# Redesigning a minibinder against a bacterial endonuclease

The target is an endonuclease from the Terrabacteria group.

Target sequence: MSIRPEITEKLSKLVEKRLNSNHMYWSSEVSFDKGMQNERRIDFVGFKPYTPDMVTDFNSVELGRFECYEVKSCMADFKSGNGLTFYGDKNYLVTTKEFGQELYEKMIIPWQVDQVLVPDKNWSKLYTQREGTGTHRQRVSSEFLWEIAKAHE

Starting binder sequence: GKSMGDEPLSPEDQANYDKAMKLVRENVRLYKAGELSEERYRELQKRIRKYRKKMSHAANFRLLRGFAKLLLQ

Backbone model:
Amino acid sequence: MSIRPEITEKLSKLVEKRLNSNHMYWSSEVSFDKGMQNERRIDFVGFKPYTPDMVTDFNSVELGRFECYEVKSCMADFKSGNGLTFYGDKNYLVTTKEFGQELYEKMIIPWQVDQVLVPDKNWSKLYTQREGTGTHRQRVSSEFLWEIAKAHE
Amino acid sequence: GKSMGDEPLSPEDQANYDKAMKLVRENVRLYKAGELSEERYRELQKRIRKYRKKMSHAANFRLLRGFAKLLLQ
Repeated sequence: MSIRPEITEKLSKLVEKRLNSNHMYWSSEVSFDKGMQNERRIDFVGFKPYTPDMVTDFNSVELGRFECYEVKSCMADFKSGNGLTFYGDKNYLVTTKEFGQELYEKMIIPWQVDQVLVPDKNWSKLYTQREGTGTHRQRVSSEFLWEIAKAHE
Repeated sequence: GKSMGDEPLSPEDQANYDKAMKLVRENVRLYKAGELSEERYRELQKRIRKYRKKMSHAANFRLLRGFAKLLLQ
């Protein structure tokens, strides 16, 4: 459990709002390699087909966009468990404005992070606090889709 | 875990989903058998799109989930 469960829940709701606003197909608590020693669970994974009208088209899936979101509300959360997994085409670290600044000042933001996202003043949406380097997709599209679909079950 | 579109499908969404999913199953079957020509693929996708356009976002997610499961069997 997060040391700041109220803040973690509020941040998570803003991630859901972002995913819904972008018309993504998404799940929370998406596991990769479940049941194995290297199992990782990602807070949110979203998918947007390259051609929105062609959801089950092989090319639209392969060329689509997989987004991974990890929510961290404090340093104890940041350093705990398997909570910094960034396999997507775009990878986001979601924090409060103050905590995001702390991570930046300590120079410990993972290089795989494309953007650090933080709430605006009214906690109504997320905005980019910092750009990062990012990485390429680390898992094949079929595995991503399977794990997004399976997390529901 | 939590997913967008967990609620039950309307009867209309369910009917369109059933028709679309039947075509998706055929598409994947032909693909895995190495029997899927480009012409047949385009025909199937056109027919799938006909039903998909009538479906809610939630129903389309269900279709995507079914597609993913078939690909990985």

Every structure and every effect on binding described here is computed, not measured.

## Candidate 1: F61->D

F61, in the binder's third helix, rests against target Y25 and I148. Would you keep the F61->D variant or drop it?

Result: Drop it; predicted binding suffers badly. No reliable bound arrangement emerges, so there are no new contacts to inspect. A short, charged side chain is probably a poor substitute for a ring on this hydrophobic patch.

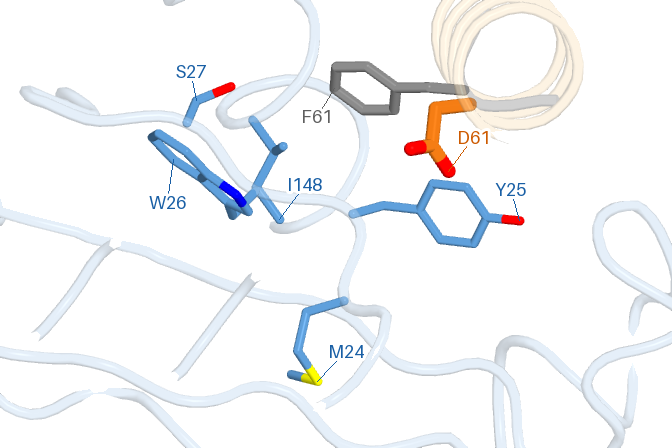
F61->D laid onto the parent's pose near target Y25 and I148, with the old side chain gray, the new one orange and target residues blue. Each close-up shows one of several predicted models, with close polar atoms joined by dashes; the text follows the consensus of the predictions, so the two can differ.

## Candidate 2: I48->L/R65->H

Binder I48, in helix 2, only grazes target T56, while R65, in helix 3, lies against target A149 and H152. Would this variant bind more weakly than the parent sequence, or more strongly?

Result: More weakly, by prediction. L48 still only grazes T56. H65 meets target W146 and A149, and binder K69 loses its salt bridge to target E153. Losing arginine's reach and charge may matter, but the two replacements are not tested separately.

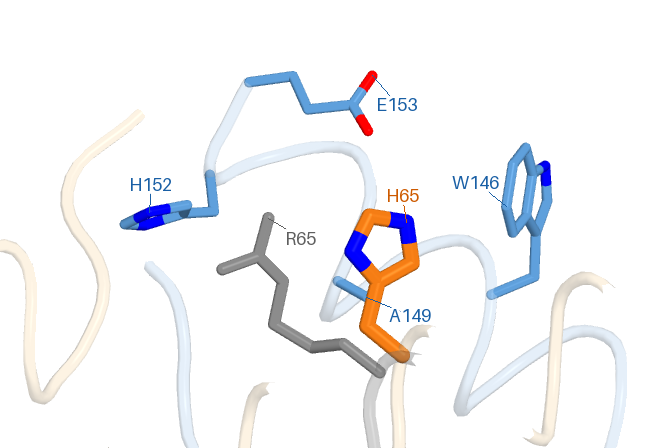
R65->H beside target W146, A149, H152 and E153.

## Candidate 3: Q45->F/R52->L

In binder helix 2, Q45 hydrogen-bonds to the backbone of target T56, and R52 holds target D53 by a salt bridge and a backbone hydrogen bond. What verdict describes the binding consequence of Q45->F/R52->L?

Result: Improvement, as modelled, and this becomes the parent sequence. Both new side chains touch target M54, and F45 also meets target D57. Covering the methionine may outweigh the lost polar bonds, including binder R49's salt bridge to D53, though neither replacement can be credited alone.

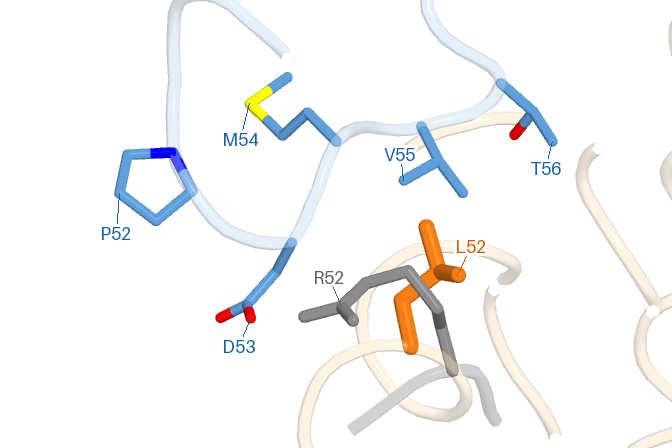
R52->L beside target D53, M54 and V55.

## Candidate 4: N60->W

Binder N60, in helix 3, leans on target Y25. Is binding increased, decreased or unchanged by N60->W?

Result: Decreased, and sharply, in the prediction. The binder can no longer be placed with confidence. Perhaps there is too little room here for tryptophan's double ring.

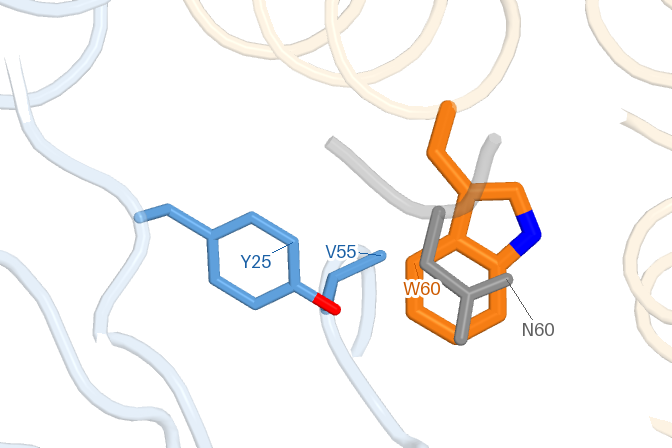
N60->W beside target Y25 and V55.

## Candidate 5: F61->I

Return to binder F61, whose ring covers target Y25 and I148. True or false: F61->I makes a weaker binder?

Result: True, it is expected to be much weaker. No dependable complex is found. Hydrophobicity alone seems insufficient, since a branched isoleucine cannot offer Y25 a flat aromatic surface.

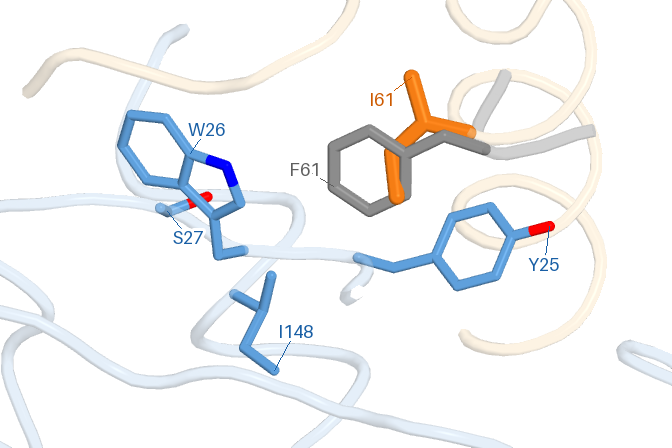
F61->I beside target Y25, W26 and I148.

## Candidate 6: H57->Y/F67->V

In binder helix 3, H57 hydrogen-bonds to target H23, Y25 and the M24 backbone, while F67 touches target T56 and F58. How does H57->Y/F67->V compare with the parent sequence?

Result: It is predicted to underperform by a wide margin. Y57 touches H23 and Y25 without those hydrogen bonds, and V67 makes no lasting target contact. Binder Y31 also leaves F58. Either replacement, or both, could be responsible.

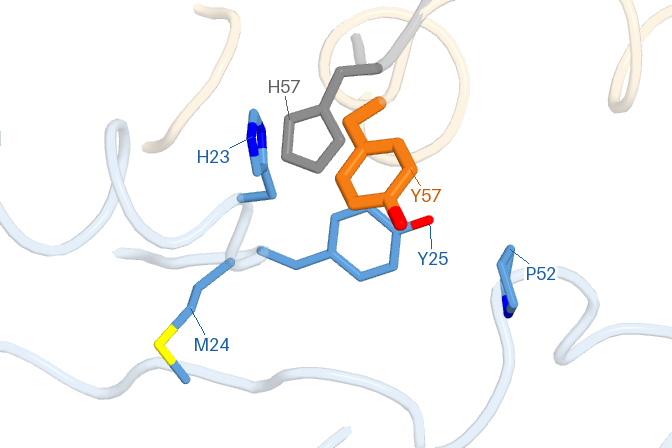
H57->Y beside target H23, M24 and Y25.

## Candidate 7: L64->Y

Binder L64, in helix 3, sits among target Y25, F47, V55 and L145. Would you keep L64->Y or drop it?

Result: Drop it; computed binding suffers greatly. Y64 retains V55 and L145 and reaches target A149, but leaves Y25 and F47. This hydrophobic pocket may accommodate a polar hydroxyl poorly.

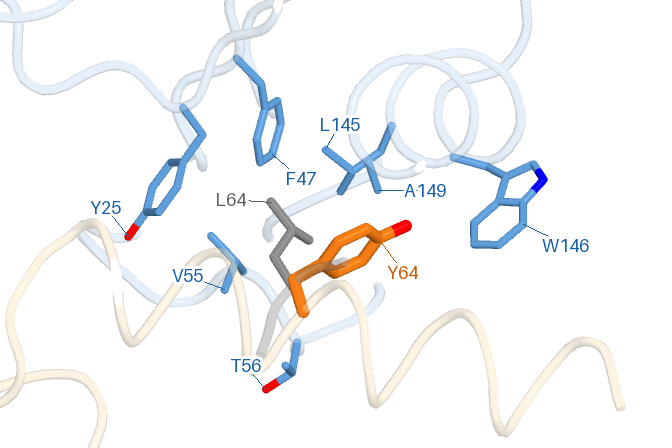
L64->Y beside target Y25, F47, V55, L145 and A149.

## Candidate 8: L64->F

The parent sequence still has L64 against target Y25, F47, V55 and L145. Would the L64->F variant bind more weakly or more strongly?

Result: Far more strongly, by prediction, and F64 is carried forward. It retains F47, V55 and L145 and trades Y25 for target V61. The ring appears to fill the pocket better than leucine. Tyrosine differs from it only by a hydroxyl, which implicates that group in the previous result.

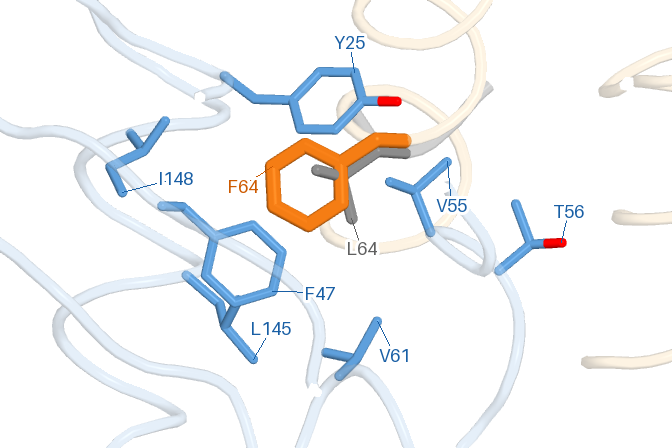
L64->F beside target F47, V55, V61 and L145.

## Candidate 9: F67->H

Binder F67 now nestles against target T56, F58 and V61. What does F67->H mean for binding?

Result: Decline, predicted to be steep. H67 keeps only T56, and binder V24 and L36 lose touch with T56 and F58, respectively. A smaller, more polar ring probably covers this largely hydrophobic surface poorly.

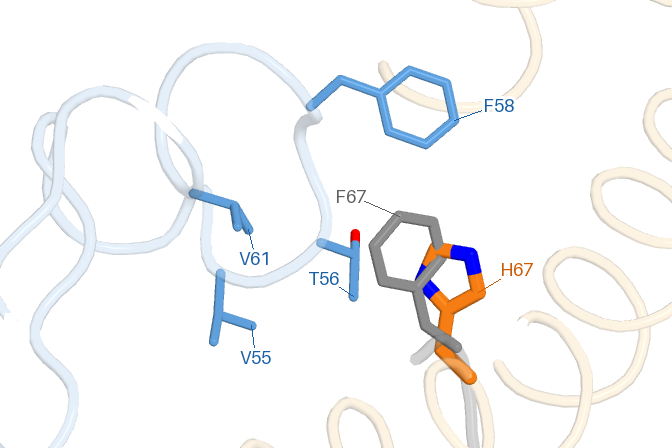
F67->H beside target T56, F58 and V61.

## Candidate 10: F61->V

In the current parent sequence, F61 touches target Y25, W26 and I148. Would you classify binding after F61->V as increased, decreased or unchanged?

Result: Greatly decreased, as computed. V61 reaches only Y25. Valine is probably too short to span the patch and, like isoleucine, lacks a ring.

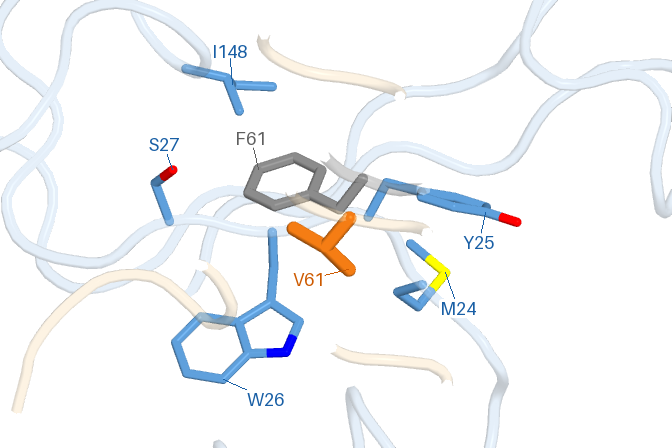
F61->V beside target Y25, W26 and I148.

## Candidate 11: R65->K

Binder R65 hydrogen-bonds to the backbone of target A149 and A151. True or false: R65->K weakens binding?

Result: True, modelled binding becomes weaker. K65 touches A149 but makes neither bond. Positive charge alone seems insufficient; arginine's broad guanidinium group is better shaped to reach two backbone carbonyls.

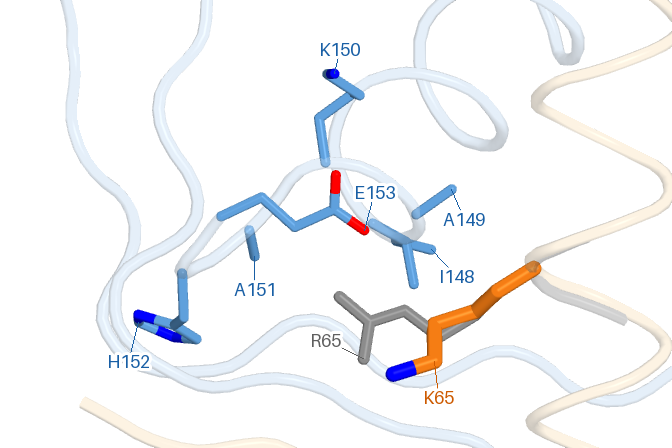
R65->K beside target A149, A151 and H152.

## Candidate 12: L71->Y

Near the end of binder helix 3, L71 rests on target F58. How does L71->Y fare against the parent sequence?

Result: It is expected to outperform the parent, and takes its place. Y71 keeps F58 and adds contact and a hydrogen bond with target E62. Here the tyrosine hydroxyl finds a polar partner, which plausibly explains the contrast with binder position 64.

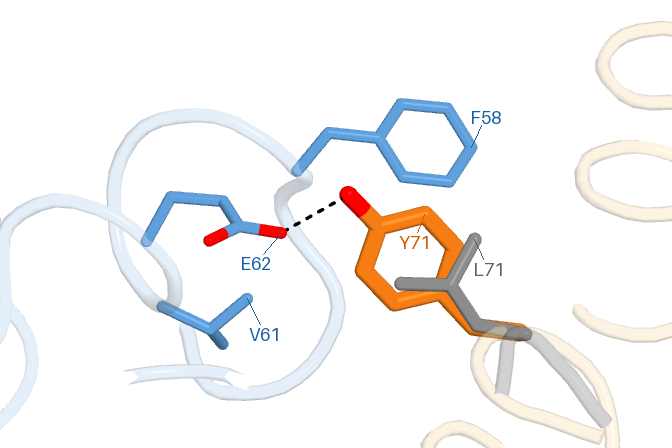
L71->Y beside target F58, V61 and E62.

## Candidate 13: K2->S/M4->Y/R65->Y

In the binder's opening loop, K2 forms a salt bridge with target E16, and K2 and M4 pair backbone to backbone with target S28 and W26, respectively. Binder R65 bonds to the target backbone at A149 and A151. Would you keep this triple replacement or drop it?

Result: Drop it; predicted binding suffers heavily. S2 retains a hydrogen bond to S28 and Y4 touches target N20 and W26, but the salt bridge and both backbone pairings disappear. Y65 bonds instead to target H152 and the W26 backbone. A loosened loop may contribute, though the three effects cannot be separated.

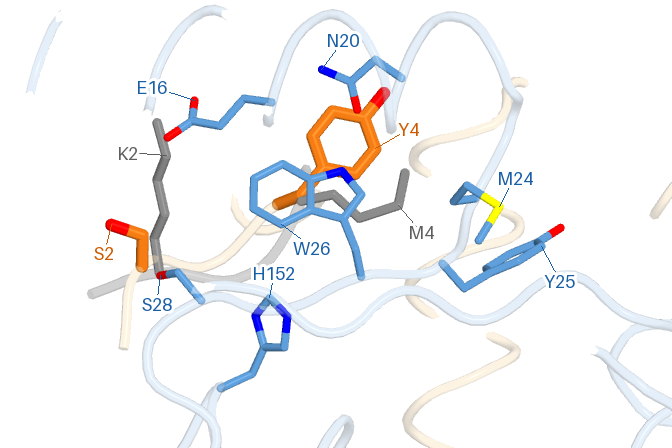
K2->S/M4->Y beside target E16, N20, W26 and S28.

## Candidate 14: Q73->M

The binder's C-terminal Q73 lies against target W146. Would the Q73->M variant bind more weakly or more strongly?

Result: Probably neither; the predictions are roughly equal, and Q73 stays. M73 also touches W146, suggesting that either side chain serves at this chain end.

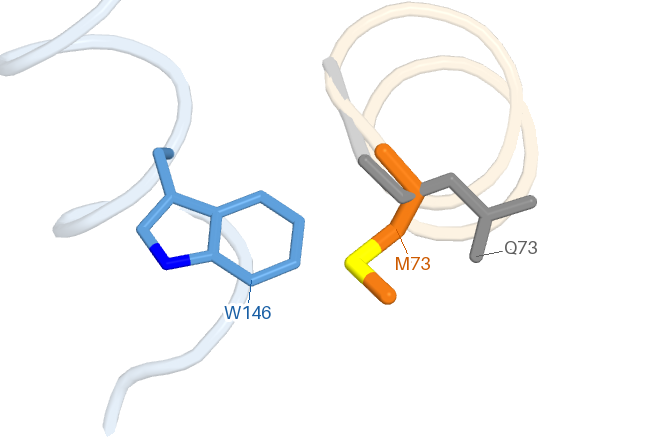
Q73->M beside target W146.

## Candidate 15: F67->Y/L72->I

In binder helix 3, F67 contacts target T56, F58 and V61, and L72 contacts target S142, L145 and W146. Which verdict sums up the effect of F67->Y/L72->I on binding?

Result: Decline, and a large one as modelled. Y67 keeps only T56, and I72 only W146. An added hydroxyl and altered branching could each spoil a close fit, but their shares are unknown.

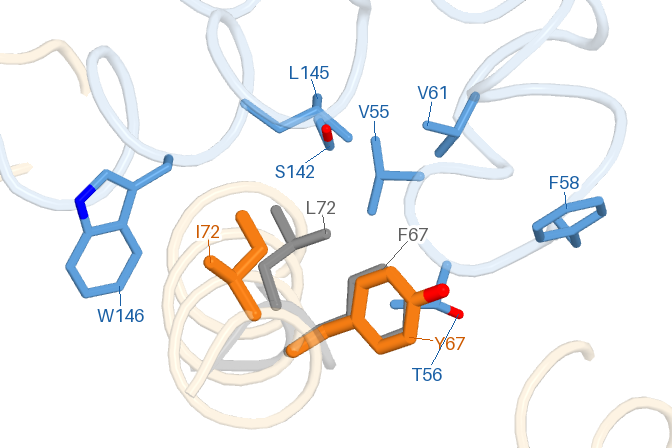
F67->Y/L72->I beside target T56, F58, V61, L145 and W146.

## Candidate 16: F61->H

Binder F61 bridges target Y25 and I148. Does F61->H leave binding increased, decreased or unchanged?

Result: Decreased, by prediction. H61 keeps Y25 and hydrogen-bonds to the backbone of target W26, but loses I148. The setback is milder than with aspartate, isoleucine or valine, albeit from a different parent sequence. A flat ring probably preserves part of phenylalanine's role.

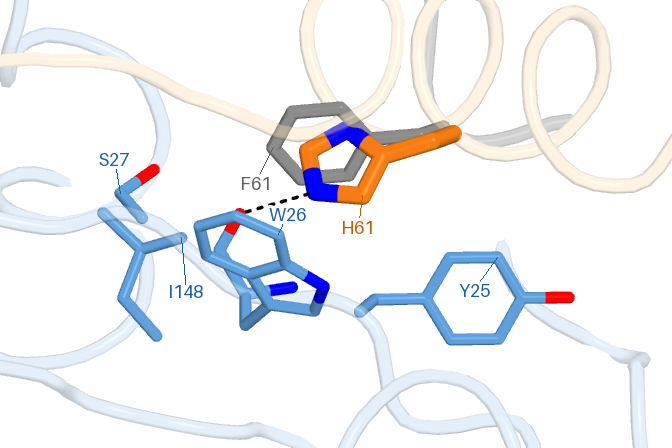
F61->H beside target Y25, W26 and I148.

## Candidate 17: E38->P/F45->Q/L52->R

In binder helix 2, E38 has no stable target contact, F45 touches target M54 and D57, and L52 touches M54. True or false: introducing P38 while restoring the original Q45 and R52 weakens binding?

Result: False, predicted binding becomes stronger, and all three are kept. Q45 hydrogen-bonds to target T56 and R52 to the backbone of target D53, while P38 makes no lasting contact. The contacts do not explain why undoing an earlier gain accompanies another. Proline might favor the start of the helix, or the intervening replacements might alter the fit.

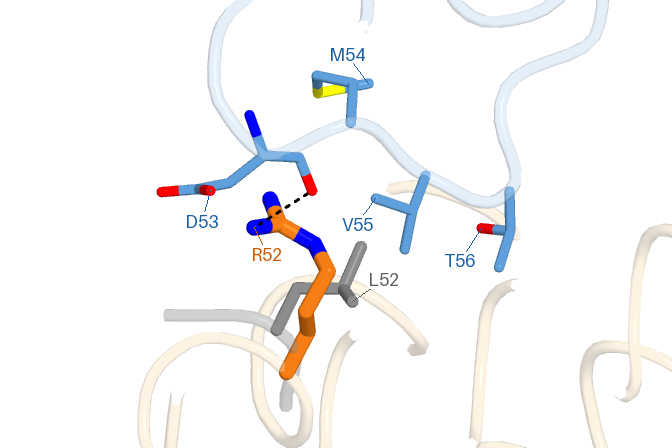
L52->R beside target D53, M54 and V55.

## What this target wants from a binder

The best design overall is candidate 17: GKSMGDEPLSPEDQANYDKAMKLVRENVRLYKAGELSPERYRELQKRIRKYRKKMSHAANFRLFRGFAKLYLQ

It differs from the start by E38->P/L64->F/L71->Y and is predicted to bind far better, with a confidently modelled interface.

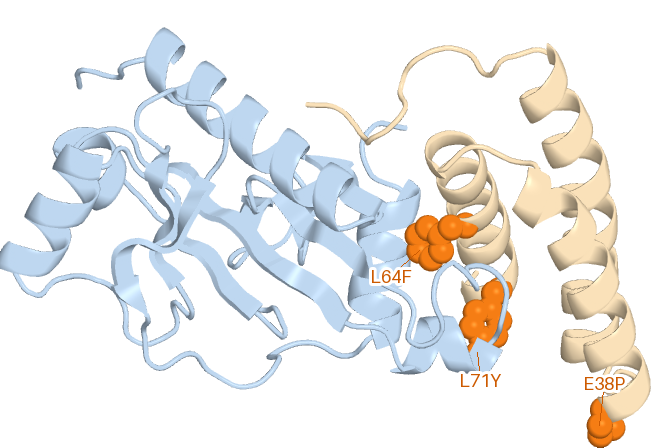
The final complex, with the target pale blue, the binder pale orange and the side chains of E38->P/L64->F/L71->Y as orange spheres.

The predictions favor an interface carried by binder helix 3, with three phenylalanines: F61 on target Y25 and I148, F64 in the pocket of target F47, V55, V61 and L145, and F67 on target T56, F58 and V61. They also favor polar groups with partners in reach: binder R65 for the target backbone at A149 and A151, and binder Y71 for target E62.

Keeping binder K2, M4, H57 and L72 looks prudent, although each is only replaced in combination. Binder positions 45 and 52 accept either a polar or a hydrophobic pair, with the polar pair favored in the final setting alongside P38, and position 73 accepts glutamine or methionine.

In the binder, the predictions disfavor tryptophan at 60, smaller or more polar residues at 61, a hydroxyl on the ring at 64, lysine at 65 and histidine at 67.